The target is the YTH domain of YTH domain-containing protein 1 from Drosophila melanogaster.

Target sequence: TRFFLIKSNNSDNVQLSKNKSVWATLPQNDANLNQAFKEARNVLLIFSVNESGKFAGFARMAAPSRRDIPQVAWVLPPSISPKALGGVIELDWICRKELSFNATLHLHNTWNEGKPVKIGRDGQEIEPKIGGELCRLF

Starting nanobody, numbered sequentially rather than by an antibody scheme: EVKLVESGGGLVQPGGSLRLSCAASGFDFSLYGMGWYRQTPGKQRDLVADIDILGVPFYGDSVKGRFTISRDNTKNTVYLQMNSLKPEDTAVYYCAAEDVDTKGYKYWGQGTQVTVSS

Backbone model:
Amino acid sequence: TRFFLIKSNNSDNVQLSKNKSVWATLPQNDANLNQAFKEARNVLLIFSVNESGKFAGFARMAAPSRRDIPQVAWVLPPSISPKALGGVIELDWICRKELSFNATLHLHNTWNEGKPVKIGRDGQEIEPKIGGELCRLF
Amino acid sequence: EVKLVESGGGLVQPGGSLRLSCAASGFDFSLYGMGWYRQTPGKQRDLVADIDILGVPFYGDSVKGRFTISRDNTKNTVYLQMNSLKPEDTAVYYCAAEDVDTKGYKYWGQGTQVTVSS
Repeated sequence: TRFFLIKSNNSDNVQLSKNKSVWATLPQNDANLNQAFKEARNVLLIFSVNESGKFAGFARMAAPSRRDIPQVAWVLPPSISPKALGGVIELDWICRKELSFNATLHLHNTWNEGKPVKIGRDGQEIEPKIGGELCRLF
Repeated sequence: EVKLVESGGGLVQPGGSLRLSCAASGFDFSLYGMGWYRQTPGKQRDLVADIDILGVPFYGDSVKGRFTISRDNTKNTVYLQMNSLKPEDTAVYYCAAEDVDTKGYKYWGQGTQVTVSS
């Protein structure tokens, strides 16, 4: 199983994801996630809204991203078209509960220079042992 | 031709504030991630902050909580608001741009000096 940190600039898009069971990210992350899906039995996405101090839940990638269905109405910056996104990633949401970063301070991601697991860019992979522990804390 | 021009650097006392700007041209700004790096003599460039095309920021540990990155796609400009400045923030600050589809390409400005001195 592989684990990836997903960052969102707003809670509205995470709520849309929970309601519609889809996600979309930038093309580089989209390609990386599709590659991970080919290589692993499960790919888990662990969500956090920037400046929330919390993880927002986690979901399993259900299939490689696809471009043959329309994007949902994501809240995007003005001037940014949905065409700037990768494909639609279908999800199976596993846990919709929030988890405070304060409960995760003992977990360090060796794949991100040993930093606390709460720290990372959108799309940061989490070392699988640490990712599993993080998901058990929800 | 890709052109990144930094401005807003200068001399400031500890505890002070500066706002850096980076004006961009020669590419579709809205499709590039933008960032600020800094370098002191004899050391490697360190990431200060960056912001992707969706407006998601990321900050280096030493500046989180004190610095704020933002972008204005209508002005093709990225900003760095630097508050609570410390002598260790003294460096040349460089603007950088990276293609959203990423082939590892990164464009750099010429830099602007920030000096924090008591």

All structures and outcomes here are computed predictions, untested by experiment.

## Candidate 1: I53V+P57T+F58Y

In the binder's CDR2, I53 rests against target L26, P57 grazes target N9 and N50, and F58 lies on target G120 and R121. The variant is predicted to bind about as well as the starting design, which we keep. V53 and Y58 preserve the packing, while T57 and Y58 add hydrogen bonds to target N50 and K115, respectively. Extra contacts need not mean a better design.

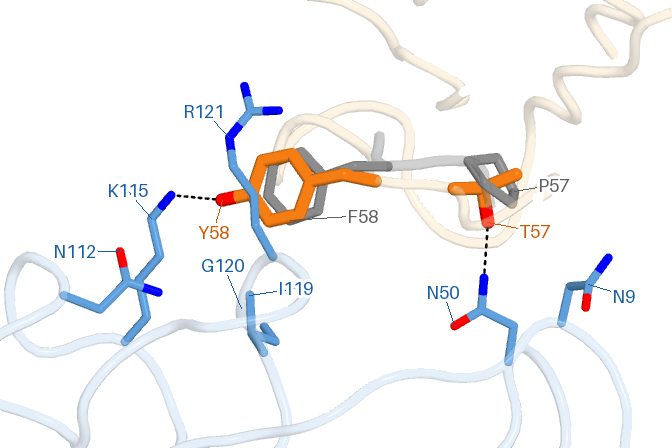
F58Y and P57T near target N9, N50, N112, K115 and I119–R121, with old side chains gray, new ones orange and target residues blue. Only one of the repeated predictions is pictured each time, with dashes for its possible hydrogen bonds; the text counts only contacts that most of the models share.

## Candidate 2: V100L+T102P

In CDR3, V100 has no stable contact and T102 only brushes target Q28. Following these mutations, we expect weaker binding than with the starting design. No reliable bound arrangement emerges. Proline may restrict the loop unfavorably, but we cannot separate its effect from the leucine's.

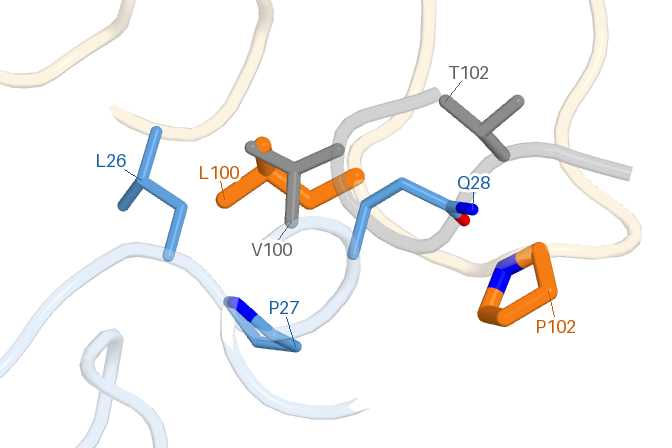
V100L and T102P beside target L26, P27 and Q28.

## Candidate 3: G55K+D101K

Lysines replace CDR2's G55, which skims target N9 and P77, and CDR3's D101, which has no lasting partner. Computationally, this binder compares unfavorably with the starting design. Its placement is uncertain, so contacts cannot tell us whether charge, bulk or lost flexibility matters.

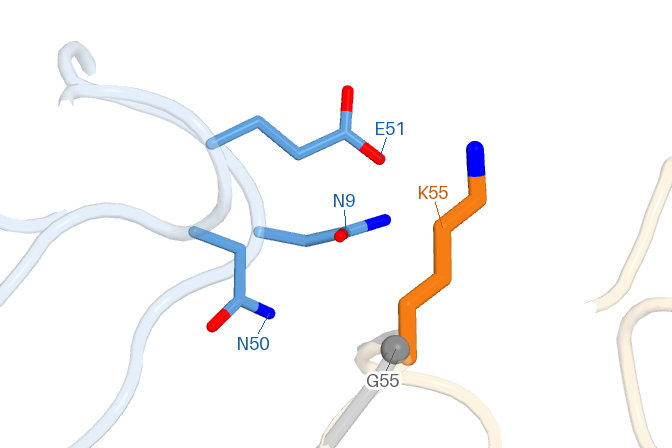
G55K near target N9, N50 and E51, with the old binder overlaid on the new pose.

## Candidate 4: D101I

Now D101, still without a steady partner, changes alone to a hydrophobic residue. Against the starting design, D101I loses on predicted binding and is dropped. There is no trustworthy pose to explain why.

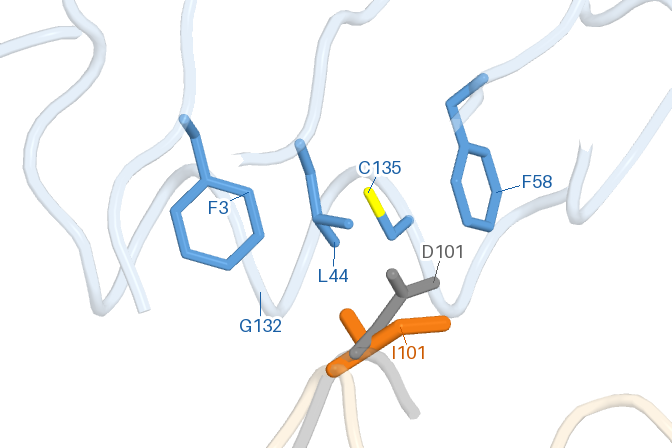
D101I with target F3, L44, F58, G132 and C135, the old binder superimposed on the new pose.

## Candidate 5: S30Y

S30, in CDR1, scarcely reaches target I80. The S30Y variant is predicted to bind slightly better and becomes the best design so far. Tyrosine lies against target S79 and I80, so its ring plausibly covers surface that serine leaves open.

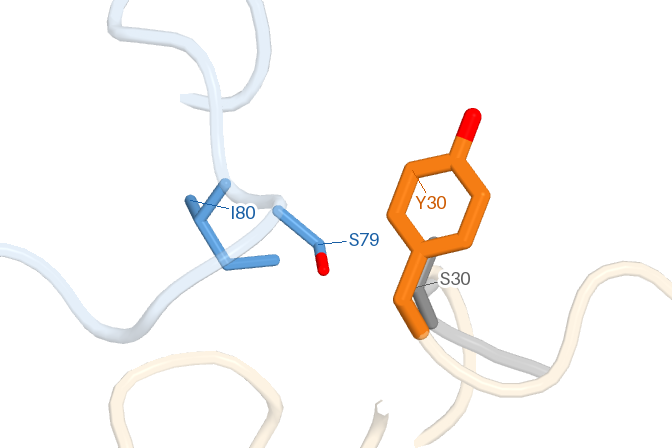
S30Y beside target S79 and I80.

## Candidate 6: D50E+D52Y

In CDR2, D50 forms a salt bridge with target R121, while D52 contacts target L26 and sits near the like charge of target D122. Following these mutations, binding is expected to be far worse than with the best design so far. The binder cannot be placed confidently. Glutamate keeps the charge but may be too long for the bridge, or tyrosine may crowd the site.

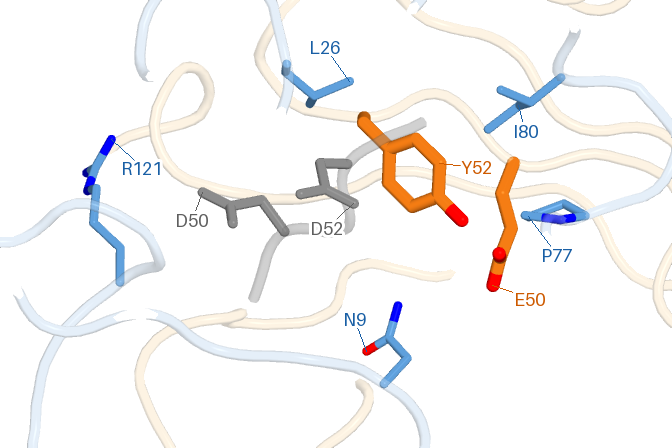
D52Y and D50E among target N9, L26, P77, I80 and R121.

## Candidate 7: Y30S+G55E+K103P

Y30 leans on target S79 and I80, G55 now makes a backbone hydrogen bond to target N9, and CDR3's K103 grazes target Q28. Computationally, this candidate binds comparably to the best design so far, which stays. S30 gives up most of the packing, while E55 keeps the backbone bond and meets target P77. The loss and gain may cancel.

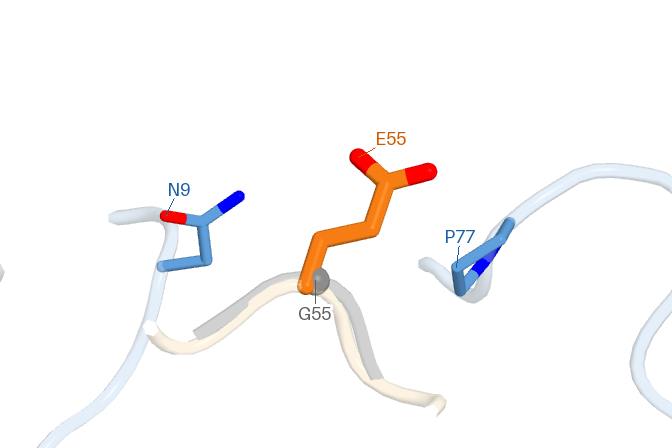
G55E beside target N9 and P77.

## Candidate 8: D28T+K103P

D28 in CDR1 makes no consistent contact, and K103 just reaches target Q28. Against the best design so far, the pair ties on predicted binding and is not adopted. Neither position's contacts change, suggesting that both are peripheral.

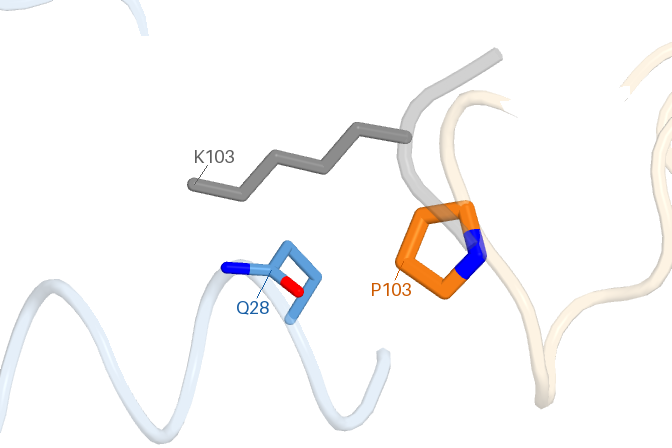
K103P beside target Q28.

## Candidate 9: P57T+F58Y

This pair returns, now with I53 intact and Y30 present. P57 brushes target N9 and N50, and F58 covers target G120 and R121. The variant is predicted to bind better, and we carry it forward.

T57 hydrogen-bonds to target N50 through both backbone and side chain, Y58 retains the packing, and binder V56 settles against target S8. Threonine offers a hydroxyl and a backbone NH that proline lacks, which may help. The contrast with candidate 1 could reflect either position 53 or position 30.

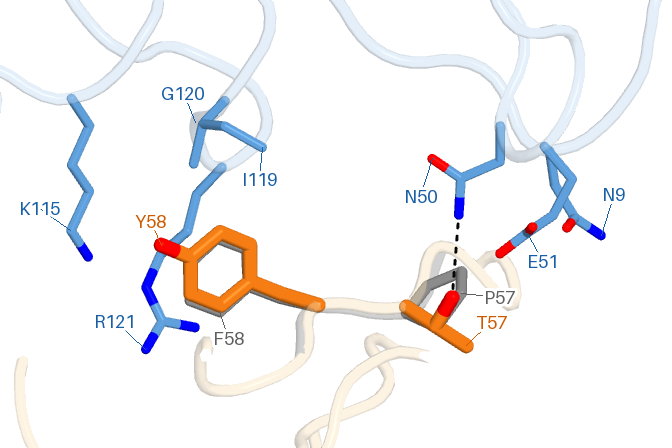
F58Y and P57T near target N9, N50, E51, K115 and I119–R121.

## Candidate 10: Y30N+D50W

Y30 rests on target I80, and D50 pairs with target R121. Following these mutations, we expect much weaker binding than with the best design so far. No dependable pose remains. Tryptophan cannot form the salt bridge, and this echo of candidate 6 points to D50, although neither candidate isolates it.

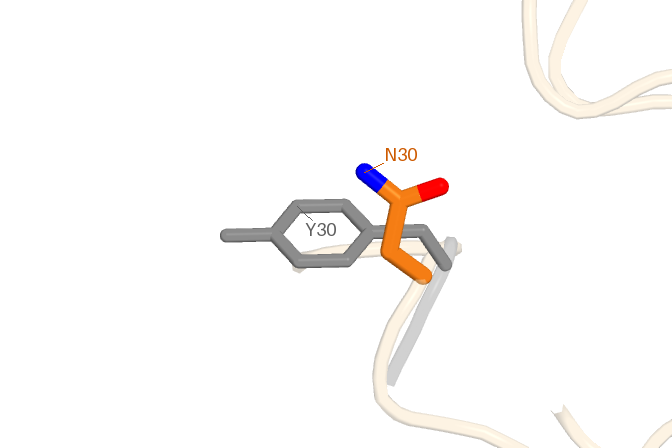
Y30N, with the old binder overlaid on the new pose and no target residue close enough to draw.

## Candidate 11: Y30S+Y32F+G33T

Of these CDR1 residues, only Y30 has a steady contact, with target I80. Computationally, the candidate binds more favorably than the best design so far and replaces it. Yet S30 merely skims target S79 and I80, and F32 and T33 find no stable partner. The contacts do not explain the gain; a change in loop shape is one possibility.

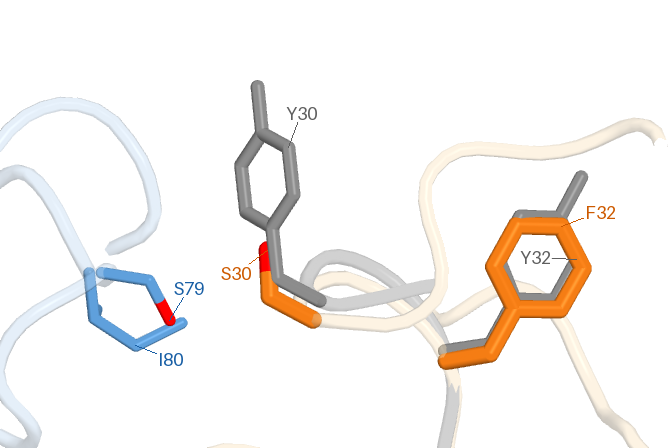
Y30S and Y32F with target S79 and I80.

## Candidate 12: V56Q

V56 in CDR2 sits against target K7 and N9. V56Q ties with the best design so far on modelled binding, so valine stays. Glutamine still contacts target K7 and hydrogen-bonds to target N50, and CDR3 gains bonds to target Q28. However, binder T57 loses its bond to target N50 and binder L54 leaves target L85, which looks like an even trade.

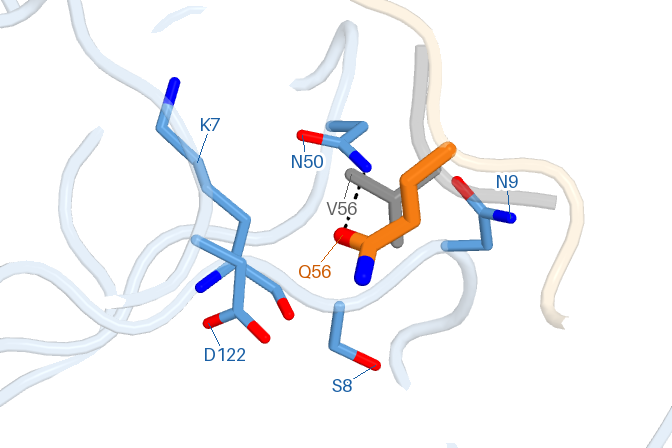
V56Q among target K7, S8, N9, N50 and D122.

## Candidate 13: G55S+V56N

G55 lightly touches target N9 and N50, while V56 contacts target K7 and N9. The variant is predicted to bind worse than the best design so far. S55's backbone bonds to target N9, and N56 bonds to target N50. But valine's packing disappears, as do hydrogen bonds from binder T57 to target N50 and from framework N73 to target S79. These losses may outweigh the additions.

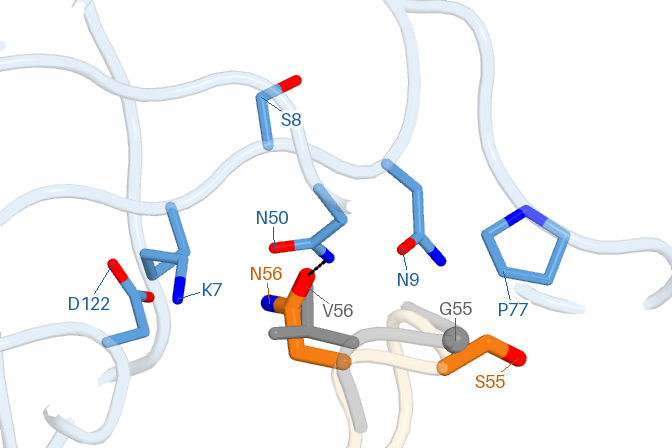
V56N and G55S near target K7–N9, N50, P77 and D122.

## Candidate 14: V100I+D101Y

Back in CDR3, V100 has no regular partner and D101 now grazes target P27. Following these mutations, binding is expected to improve, giving a new best design so far. Both new side chains pack against target P27, whose nonpolar ring plausibly suits aliphatic and aromatic partners. Hydrophobicity alone seems insufficient, since candidates 2 and 4 also put nonpolar residues here, albeit in an earlier background.

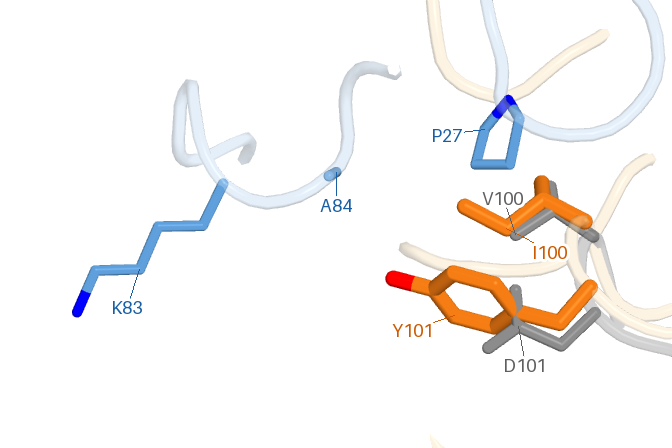
V100I and D101Y with target P27, K83 and A84.

## Candidate 15: Y58F+T102E

Y58 now hydrogen-bonds to target K115 and lies across target I119, G120 and R121, while T102's backbone bonds to target Q28. Computationally, the candidate binds comparably to the best design so far and is set aside. F58 keeps only target G120 and R121, but a new salt bridge from binder D61 to target K115 may compensate. E102 preserves the backbone bond.

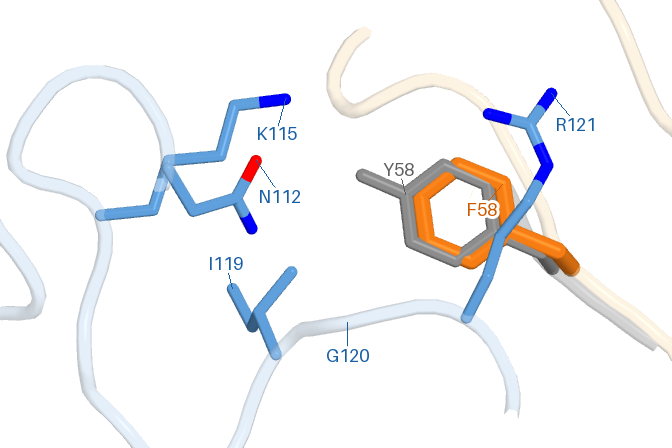
Y58F near target N112, K115 and I119–R121.

## Candidate 16: I53W

I53 nestles against target L26 and I80. Against the best design so far, I53W loses heavily on predicted binding. No convincing pose is found. Since valine was tolerated within candidate 1, the likely problem is that tryptophan is too bulky for this hydrophobic site.

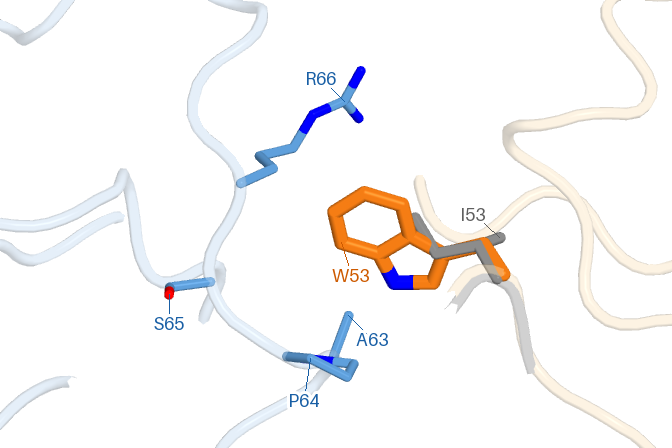
I53W with target A63, P64, S65 and R66, the old binder overlaid on the new pose.

## Candidate 17: S30Y+Y58E

S30 brushes target S79 and I80, and Y58 engages target K115 and I119–R121. The variant is predicted to bind worse than the best design so far. Y30 packs against target I80, and E58 hydrogen-bonds to the backbone of target G120 and R121. However, position 58 loses target K115 and I119, and binder L54 loses its backbone bond to target N9. The missing ring may matter, though Y30 could also fit poorly in the altered CDR1.

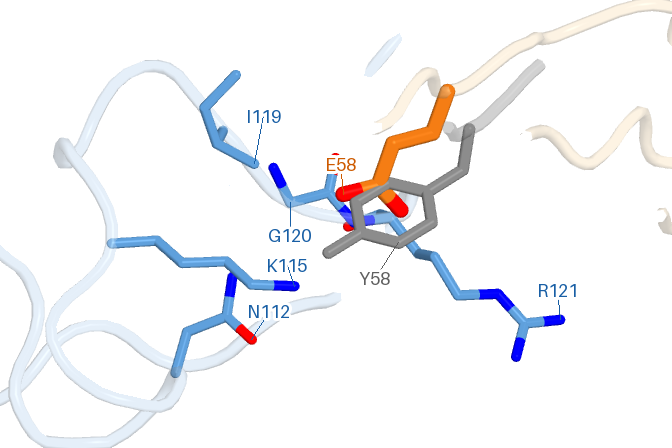
Y58E near target N112, K115 and I119–R121.

## Candidate 18: L31M+L54Y

CDR1's L31 hardly reaches target A84. CDR2's L54 contacts target L26 and L85, and its backbone bonds to target N9. Following these mutations, we expect far poorer binding than with the best design so far. The pose becomes unreliable. Crowding by tyrosine at the more engaged position is a reasonable guess, but L31M may contribute.

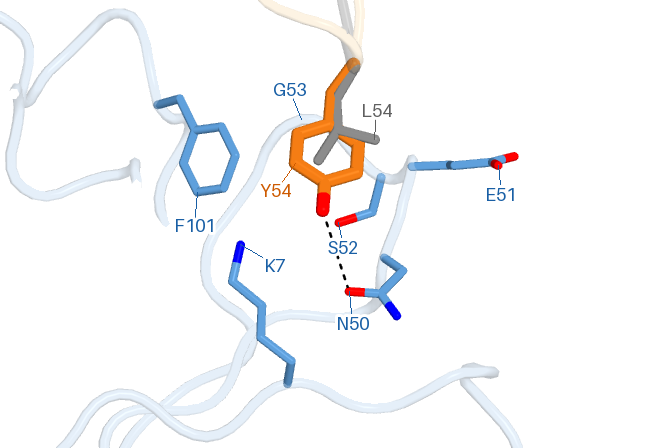
L54Y with target K7, N50–G53 and F101, the old binder superimposed on the new pose.

## Candidate 19: S30V+Y58Q

Again, S30 skims target S79 and I80, while Y58 spans target K115 and I119–R121. Computationally, this candidate probably binds less well than the best design so far, though the result is uncertain. V30 adds no packing. Q58 contacts target R121 and bonds to its backbone, and binder E98 gains a salt bridge there, but tyrosine's broader coverage is lost, which may be the cost.

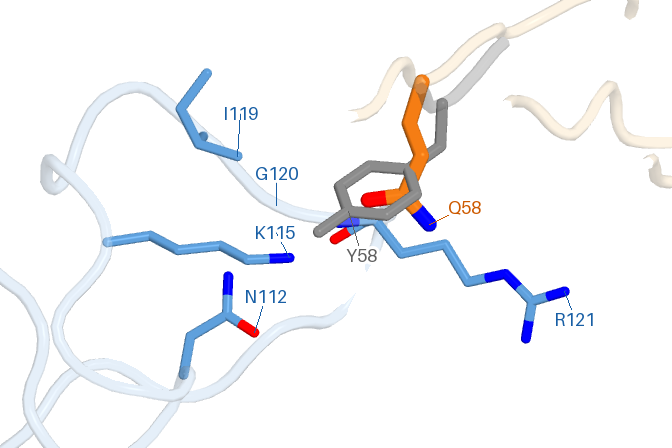
Y58Q near target N112, K115 and I119–R121.

## The resulting design

The overall best is candidate 14, carrying Y32F+G33T+P57T+F58Y+V100I+D101Y. It is predicted to bind far better than the starting design, with moderate confidence in the modelled interface.

Final sequence: EVKLVESGGGLVQPGGSLRLSCAASGFDFSLFTMGWYRQTPGKQRDLVADIDILGVTYYGDSVKGRFTISRDNTKNTVYLQMNSLKPEDTAVYYCAAEDIYTKGYKYWGQGTQVTVSS

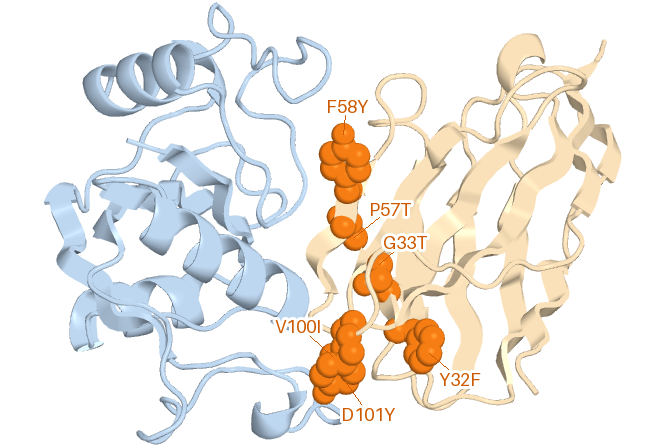
The whole final complex, with the target pale blue, the binder pale orange and side chains that differ from the start as orange spheres.

## What this target wants

The predictions favor an interface carried by the binder's CDR2. They favor aspartate at 50 facing target R121, and medium-sized aliphatic residues at 53 and 54 against target L26, I80 and L85. At 56 they favor a side chain that keeps packing against target K7, and at 57 a threonine bonding to target N50. An aromatic ring seems preferred at 58, over target G120 and R121, with tyrosine also reaching target K115.

Around this core, they favor binder I100 and Y101 together against target P27, supported by hydrogen bonds from binder T102's backbone to target Q28 and from framework N73 to target S79. In CDR1, S30, F32 and T33 are favored as a group despite little direct contact.

The predictions argue against replacing binder D50, putting large aromatics at 53 or 54, and trading packing for polar contacts at 56 or 58. Among the large predicted losses, only that of I53W can be assigned to a single mutation.